Changing a minibinder against a bacterial short subunit dehydrogenase

The target is a bacterial short subunit dehydrogenase, with this sequence: MAQRRGRHAYGDGIDRFGGIDAVVNNAGFGLFGIFEGASREKIQEQFDVNVFGVMDVTRAILAHFRARRSGTIVNVSSGAGVFGLPMISLYNASKFALEGFSESLSYELASQGITVKIVEPGGVLDTKFGARSSDEFGNASVPAGYEDFVVATGKVFEGLRASRHASSEDVAKVIFEATTDGTDRLRYVATEDIQPLVRARRESSEEAYMGLMRERFRN

The starting binder has this sequence: SSKSFRLLFFRNFIIIKITAEDDGVKVEVDVDDDDDDDDDDDKDEEVEFLIIVLLIAILFVDNF

Computed backbone of the complex, before any changes:
């Protein structure tokens, strides 16, 4: 639904303003909860919005960008597109898919004068992904046996959130930079809170990274 | 001719045209009036997205 309406908005922009210079695919939504408690309908919705919607908008704009041999696609990912966290497996999956899609696409679109950018905001550890967000699966969706894990994990997220926050100003500045800087730089980490985990994922061995993550979420 | 930049925010269906002119910056906005706002159930996220859109528009005005 949103994908088809996004294509309609693209057409309206061409008609009224004579074209589009950049598209910002602003992040979808996150599902928080134990994967086993997620309905098939919620699983489908997560991917429809966060992955397929972006792909549909990209397909719709590419004829325009290619005819102009110019254009910028800015995909707002997340720290969840870089490192896995408990209780957001579907959100992680959707953002990892977006990261892979964007990187692969960047090579072929560069041949057509089109630039792809990935912006990676933090805040994935804030209250929406903590205790309050567990209700998005429905109150009856926490499977038996997971209750202690959910409580303990929620406390880990609350502690991490209290130490740093992602501000809308920081995210906006980085989206603006990515959109306008004229470079072929692909990835922009938008907030400081996720920098240590992003560096751990990208700059250390798998063993060192997994050791760090397991220690953080030990229970 | 004047410089302009036309920006589409997919999830918000907002198109912003920002044109640099000799005596300032002109901003034109086109909002797609559709009723597929199922995402409105996440109102805190919607407000955050709109704040980000506004801040980006301000950055274009200040730097364009």
């Amino acid at each position: 639904m949103a994908q088809r309406r996004g294509r309609h908005a693209y057409g309206d922009g061409i008609d009224r303003f004579g074209g589009i210079d950049a598209v910002v695919n602003n992040a979808g939504f996150g599902l928080f909860g134990i994967f086993e408690g997620a309905s098939r309908e919620k699983i489908q919705e997560q991917f429809d919005v966060n992955v397929f919607g972006v792909m549909d908008v990209t397909r719709a704009i590419l004829a325009h960008f290619r005819a102009r041999r110019s254009g910028t696609i800015v995909n707002v990912s997340s720290g969840a597109g870089v490192f896995g966290l408990p209780m957001i497996s579907l959100y992680n999956a959707s953002k990892f898919a977006l990261e892979g899609f964007s990187e692969s696409l960047s090579y072929e679109l560069a041949s057509q004068g089109i630039t792809v950018k990935i912006v990676e905001p933090g805040g994935v550890l804030d209250t929406k992904f903590g205790a309050r967000s567990s209700d998005e699966f429905g109150n009856a969706s926490v499977p038996a046996g997971y209750e202690d894990f959910v409580v303990a994990t929620g406390k880990v997220f609350e502690g991490l959130r209290a130490s740093r926050h992602a501000s809308s100003e920081d995210v906006a500045k980085v989206i603006f930079e990515a959109t306008t800087d004229g470079t072929d730089r692909l990835r922009y980490v938008a907030t400081e809170d996720i920098q240590p985990l992003v560096r751990a994922r990208r700059e250390s061995s798998e063993e060192a990274y997994m050791g760090l993550m397991r220690e953080r979420f030990r229970n | 001719s004047s410089k302009s930049f036309r920006l589409l925010f997919f999830r918000n269906f907002i198109i912003i045209k920002i044109t640099a002119e000799d005596d300032g910056v002109k901003v034109e906005v086109d909002v797609d009036d559709d009723d597929d706002d199922d995402d409105d159930d996440d109102k805190d996220e919607e407000v955050e997205f709109l704040i980000i859109v506004l801040l980006i528009a301000i950055l274009f005005v200040d730097n364009f």

All structures and outcomes described here are computational predictions, and none has been checked in the laboratory.

The first variant combines R6E, V29T and D36S in the binder, and is expected to hurt. In the starting design, R6 on the first strand forms a salt bridge with target D21, and D36 in a loop forms one with target R5, while V29 only grazes target F17. The variant cannot be placed reliably on the target. A likely reason is that it gives up both charge pairs and puts an acid beside D21. The starting design is kept.

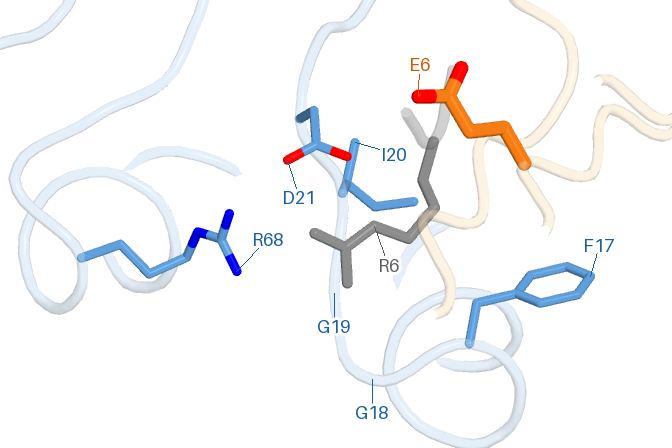
R6E laid onto the earlier pose near target F17, D21 and R68, with the old side chain gray, the new one orange and target residues blue. Only one of the repeated predictions is pictured each time, with dashes for its possible hydrogen bonds; some don't hold up in repeat predictions, and the text doesn't count them.

Pairing S4A with F5M is also expected to hurt, and is not kept. Binder S4 has only a glancing contact with target D21, whereas F5 rests against target D21, A22 and T179. No dependable binding geometry emerges. Methionine is hydrophobic but flexible, and may be a poor substitute for the flat, rigid ring.

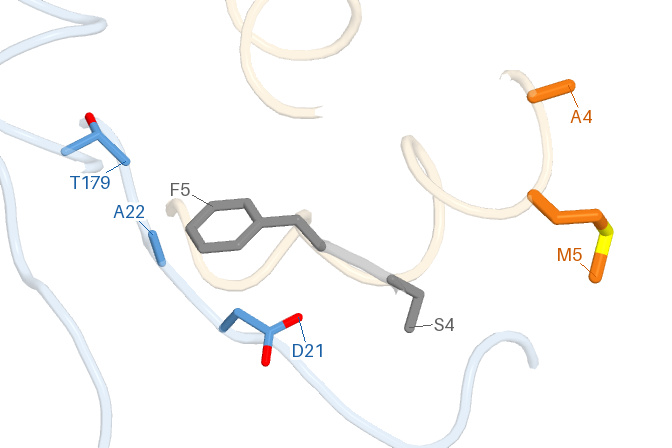
F5M and S4A laid onto the earlier pose beside target D21, A22 and T179.

With F5R and N12Y, the expected effect is again to hurt, so the starting design stands. Binder N12 is a loop residue with no lasting target contact, which makes the loss of F5 the easier explanation for the uncertain placement. Arginine could in principle pair with target D21, but it would also bring a charge against the small nonpolar side chain of A22.

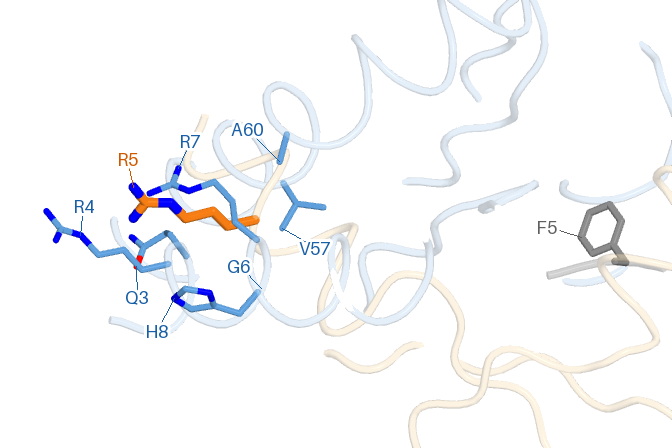
F5R laid onto the earlier pose, with target Q3, R4, R7, H8 and V57 among the residues drawn.

The next variant carries F10V, E45Q and L55F. It is expected to help greatly and becomes the best design so far. On the binder's first strand, F10 lies against target N25, G53 and V57 and makes backbone hydrogen bonds with V24. Valine keeps the V24 pairing and the V57 contact, meets target Y10, and extends the backbone pairing to N26. Its compact, branched side chain suits a strand and may let the backbones draw closer.

In the binder's helix, Q45 settles against target F29, which E45 only brushes, and F55 covers the same target S168, E169 and A172 as the leucine it replaces. Binder L7 also reaches target T179, and K17 gains a hydrogen bond to the backbone of target F17. The credit belongs to the changes as a group.

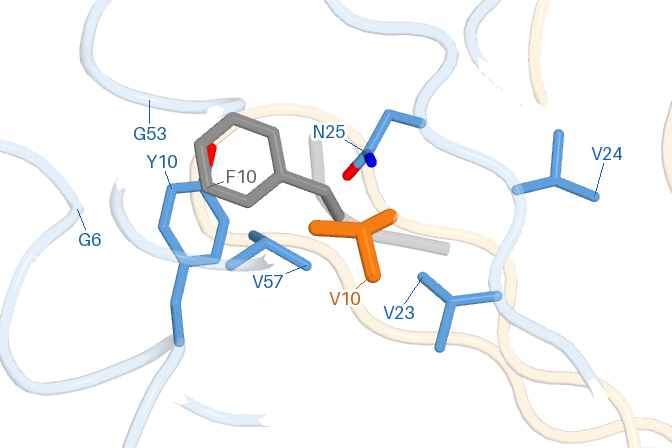
F10V with target Y10, V23, V24, N25 and V57.

Together, L8W, K17F and D30E are expected to hurt badly, and are discarded. Binder L8 sits against target I20 and V23 in the middle of the strand pairing, K17 hydrogen-bonds to the backbone of target F17, and D30 forms a salt bridge with target R16. The variant has no trustworthy placement. Tryptophan may be too bulky for the leucine's space, and phenylalanine cannot supply the lysine's hydrogen bond.

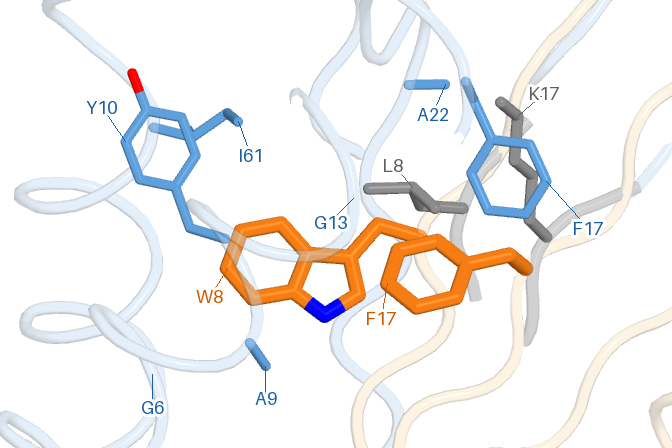
L8W and K17F with target A9, Y10, G13, F17 and A22.

A variant with R6Y, F9L and Q45P is expected to hurt severely and is set aside. Beforehand, binder R6 lies along target G19 and I20 and pairs its backbone with D21 and A22, F9 touches target V24, and Q45 touches target F29. Afterward the complex is too uncertain to read. Proline lacks the backbone NH used in helical hydrogen bonding and could disturb the binder's helix, although the tyrosine may also contribute.

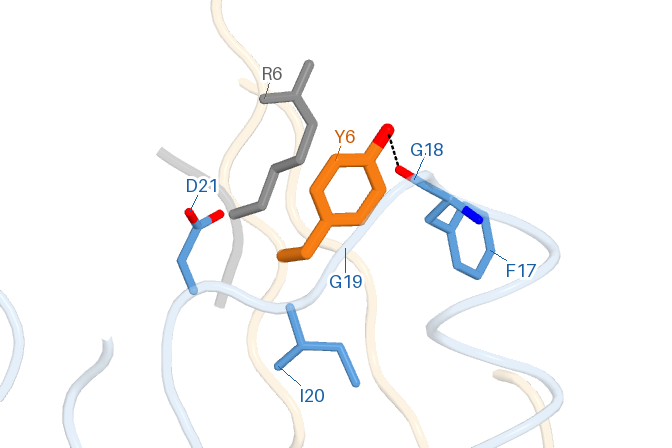
R6Y beside the target segment from F17 to D21.

Combining R6G, D32P and F60A is likewise expected to hurt a great deal, and the best design so far is unchanged. The binder shifts on the target. G6 retains the backbone bonds to target D21 and A22 but has no side chain to lay against G19 and I20. Where binder F60 covers target F176 and T180, alanine scarcely reaches F176. P32 loses a faint contact with target A9. Stripping side chains from both strand and helix probably leaves too little packing to hold the binder in position.

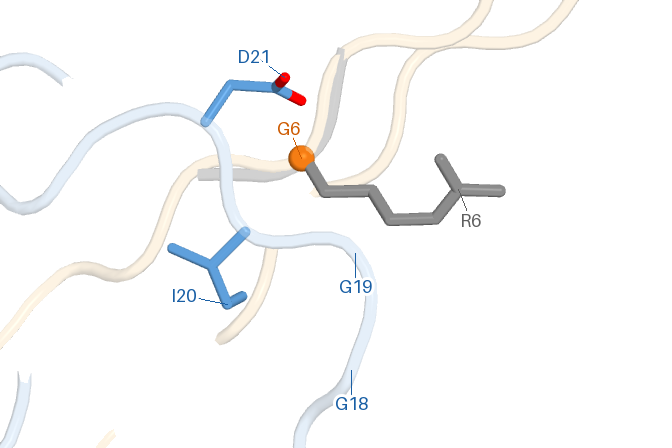
R6G with target G18, G19, I20 and D21.

R11H with F13N is expected to help, and both changes are carried forward. At the end of the binder's first strand, R11 touches target N26 and hydrogen-bonds to the backbone of G28. The shorter histidine bonds to the backbone of N26 instead, next to the strand pairing. In the following loop, F13 contacts target R5 and G6, while N13 makes no lasting contact. That aromatic contact appears dispensable, and asparagine, which is common in turns, may suit the loop better.

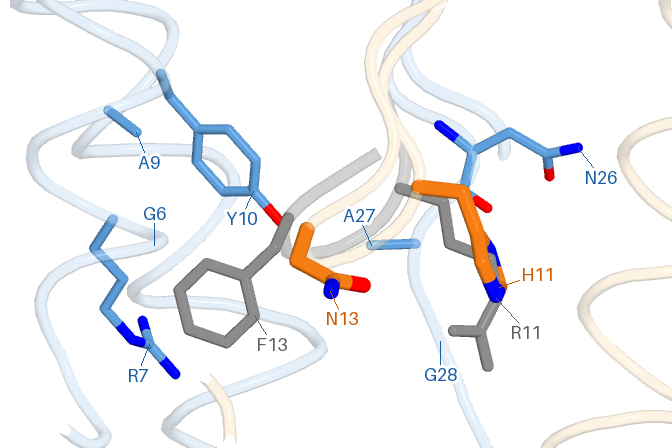
R11H and F13N with target G6, A9, N26, A27 and G28.

Next come D39Q and F60I, which are expected to make little difference and are not adopted. Glutamine removes a negative binder charge from near target E136, but binder D41 then lies near that same acid. I60 keeps the contact with target F176 and loses the one with T180. An aliphatic side chain of this size seems able to stand in for the ring.

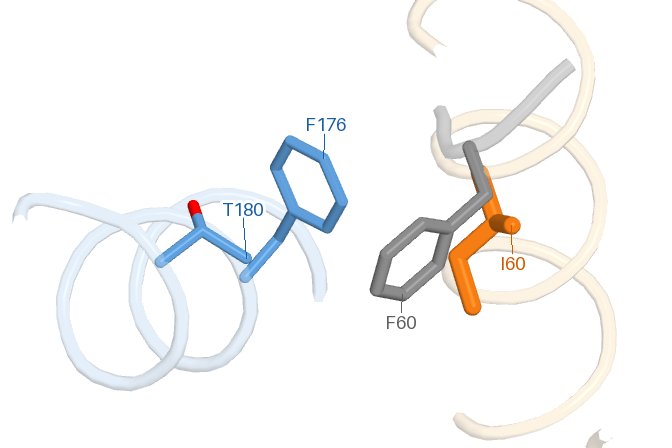
F60I beside target F176 and T180.

The expected effect of D34P with F60L is also about neutral, so these are left out too. Binder position 34 is in a loop and has no lasting target contact in either form. Like isoleucine, L60 holds on to target F176 but not T180. The two variants suggest that covering F176 matters more than reaching T180.

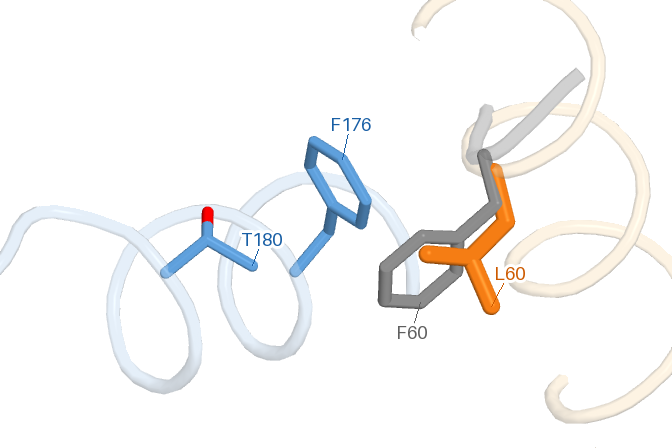
F60L beside target F176 and T180.

Changing I15R, K17L and E28H together is expected to help, giving a new best design so far. On the binder's second strand, I15 simply rests on target Y10, whereas arginine hydrogen-bonds to the Y10 backbone and lies against target F17. L17 gives up the lysine's hydrogen bond and its contact with target I20, but stays on the F17 ring. On the third strand, H28 just reaches that ring, where E28 has no steady contact. Binder R6 gains hydrogen bonds to the backbone of target F17 and G18. Plausibly, the aromatic ring prefers these less charged neighbors at 17 and 28, while the arginines satisfy backbone carbonyls.

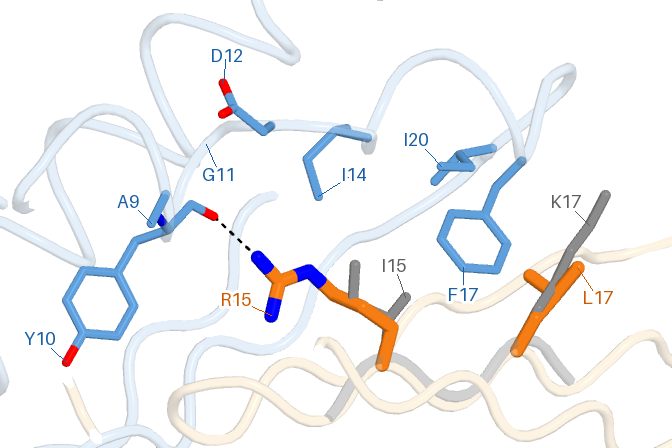
I15R and K17L with target A9, Y10, F17 and I20.

The helix changes F49R, I56A and N63A are expected to hurt heavily and are dropped. In the best design so far, binder F49 lies on target N26, I56 on A172 and I175, and N63 on F176. With all three altered, no reliable complex is predicted. Alanine at 56 would probably leave a gap over a nonpolar patch, and arginine at 49 replaces a ring with a charge, but their effects cannot be separated.

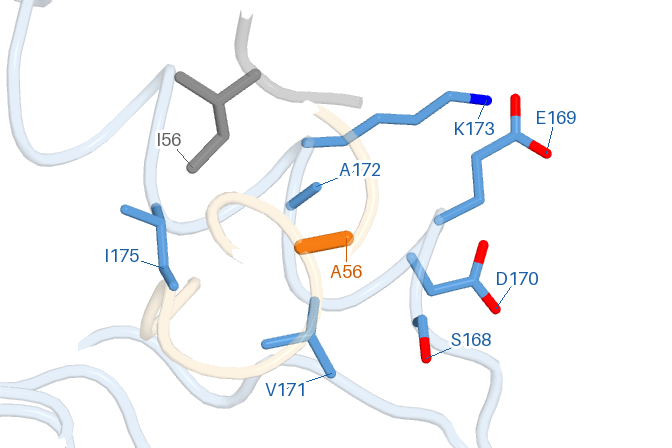
I56A laid onto the earlier pose against the target helix from S168 to I175.

K3R and F9L are expected to help, and this variant becomes the best design so far. Binder position 3 makes no steady target contact with either side chain, and L9 touches target V24 just as F9 does. Elsewhere, binder H28 now lies properly against target F17, while L8 and R15 lose contact with it. These contacts do not clearly explain the gain. The result does suggest that F9L was not the main trouble when it accompanied R6Y and Q45P.

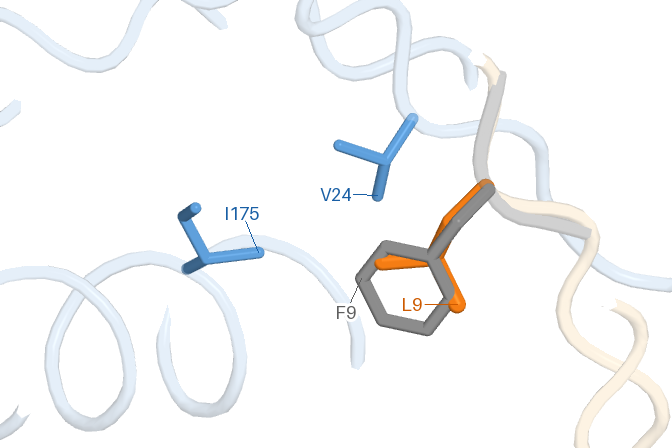
F9L with target V24 and I175.

A run of changes along the first strand, F5A, L7F and L8V, is expected to hurt sharply and is not retained. Binder F5 and L7 both meet target A22 and T179, L7 also meets V23 and V24, and L8 lies against I20 and V23. The variant cannot be positioned with confidence. All the new residues are nonpolar, which suggests that size and shape matter here: positions 5 and 8 shrink while 7 grows.

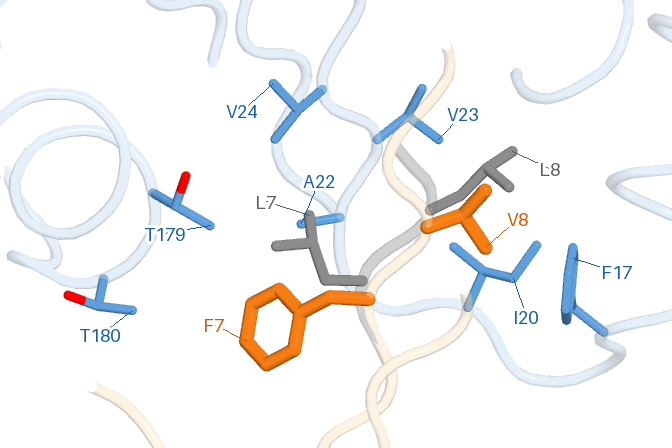
L8V and L7F with target F17, I20, A22, V23, V24 and T179.

Introducing F55L, I56T and F60M is expected to hurt markedly, so the best design so far stays. Binder F55 covers target S168, E169 and A172, I56 covers A172 and I175, and F60 covers F176 and T180. The new placement is unreliable. Since the starting design manages with L55, and position 60 tolerates other sizeable nonpolar residues, suspicion falls mainly on threonine, which would bring a hydroxyl to a hydrophobic contact and favors helices less than isoleucine does.

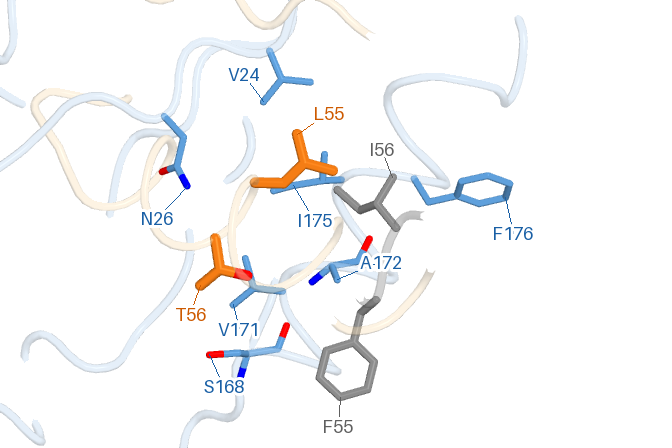
F55L and I56T laid onto the earlier pose near target S168, A172, I175 and F176.

When T19I accompanies F60L, the pair is expected to hurt considerably and is rejected. The binder takes up a different position. T19, on its second strand, has no steady target contact, but I19 pairs its backbone with target V24, N26 and A27 and touches V57, roughly taking over the role of binder V10. L60 ends up on target S168 and V171, and binder L7 leaves V23 and V24. Because F60L was tolerated earlier, T19I is the likelier cause, perhaps by encouraging a competing strand pairing.

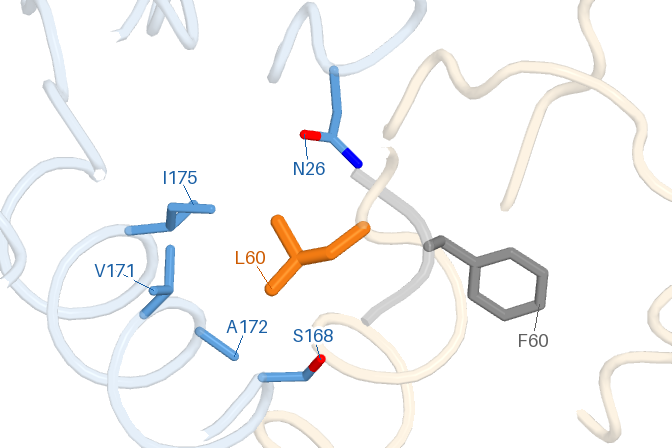
F60L with the old binder laid onto the new pose, near target N26, S168, V171, A172 and I175.

T19I with D44R is also expected to hurt badly, and is not carried forward. Binder D44, in the helix, forms a salt bridge with target K128, so arginine would turn an attraction into a repulsion. No convincing placement is found. As T19I appears in the preceding variant as well, the charge reversal cannot be blamed alone.

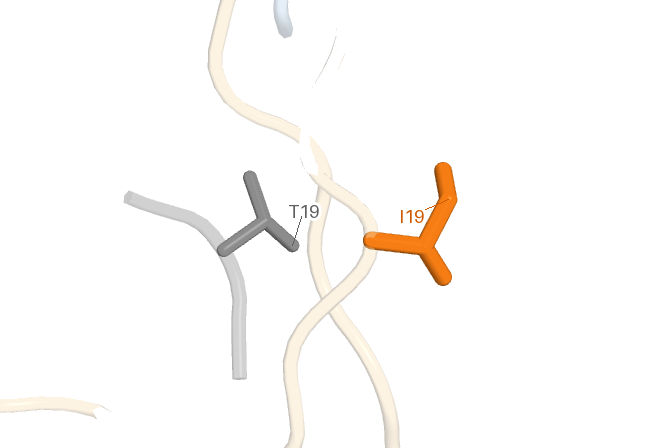
T19I laid onto the earlier pose, with no target residue close enough to draw.

The combination of F5K, N12H and L59Y is expected to hurt greatly and is discarded. Binder F5 rests on target D21, A22 and T179, N12 only skims A27, G28 and V49, and L59 fits against K173 and F176. The variant's placement is again uncertain. Lysine removes the ring at position 5, as in the other unfavorable variants there, and tyrosine may crowd the leucine's site.

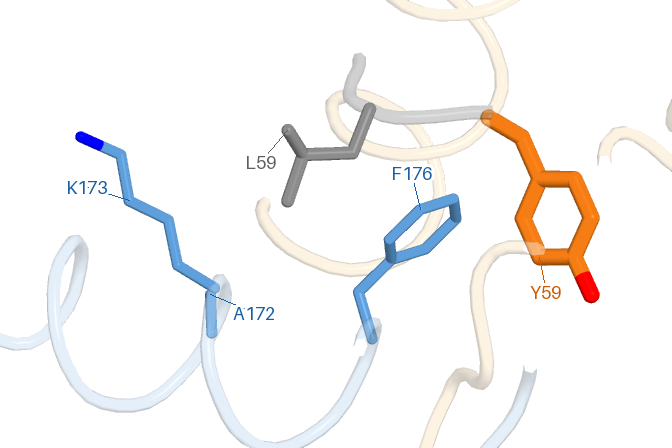
L59Y laid onto the earlier pose beside target A172, K173 and F176.

The best design overall carries K3R, F9L, F10V, R11H, F13N, I15R, K17L, E28H, E45Q and L55F. Its interface is confidently modeled, and it is expected to be a large improvement on the start. Its sequence is: SSRSFRLLLVHNNIRILITAEDDGVKVHVDVDDDDDDDDDDDKDQEVEFLIIVLFIAILFVDNF

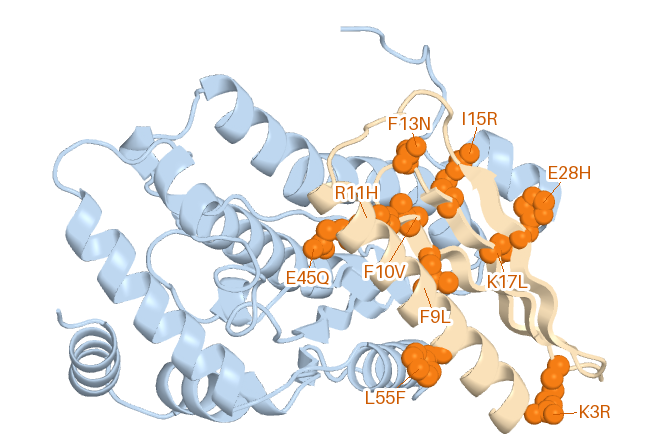
The final complex, with the target pale blue, the binder pale orange and the side chains that differ from the start as orange spheres.

For this target, the predictions favor a binder strand that pairs through positions 6, 8 and 10 with the target backbone from D21 to N26. The preferred side chains are phenylalanine at 5, arginine at 6, leucines at 7 to 9, a compact valine at 10 and histidine at 11 to bond with the N26 backbone. On the neighboring strands, they favor arginine at 15 to bond with the backbone near target A9 and Y10, and leucine at 17 and histidine at 28 against target F17.

They also favor a hydrophobic helix face, with binder F49 on target N26 and I52, F55, I56, L59 and F60 along the target helix from S168 to T180. Position 60 accepts isoleucine or leucine without gain. Binder D30, D41 and D44 complement target R16, R132 and K128.

The predictions argue against replacing F5 or R6, resizing L7 or L8, putting a small or polar residue at 56, placing proline in the helix, introducing isoleucine at 19 and reversing the charge at 44. Because every variant combines changes, these preferences are inferences from the pattern as a whole.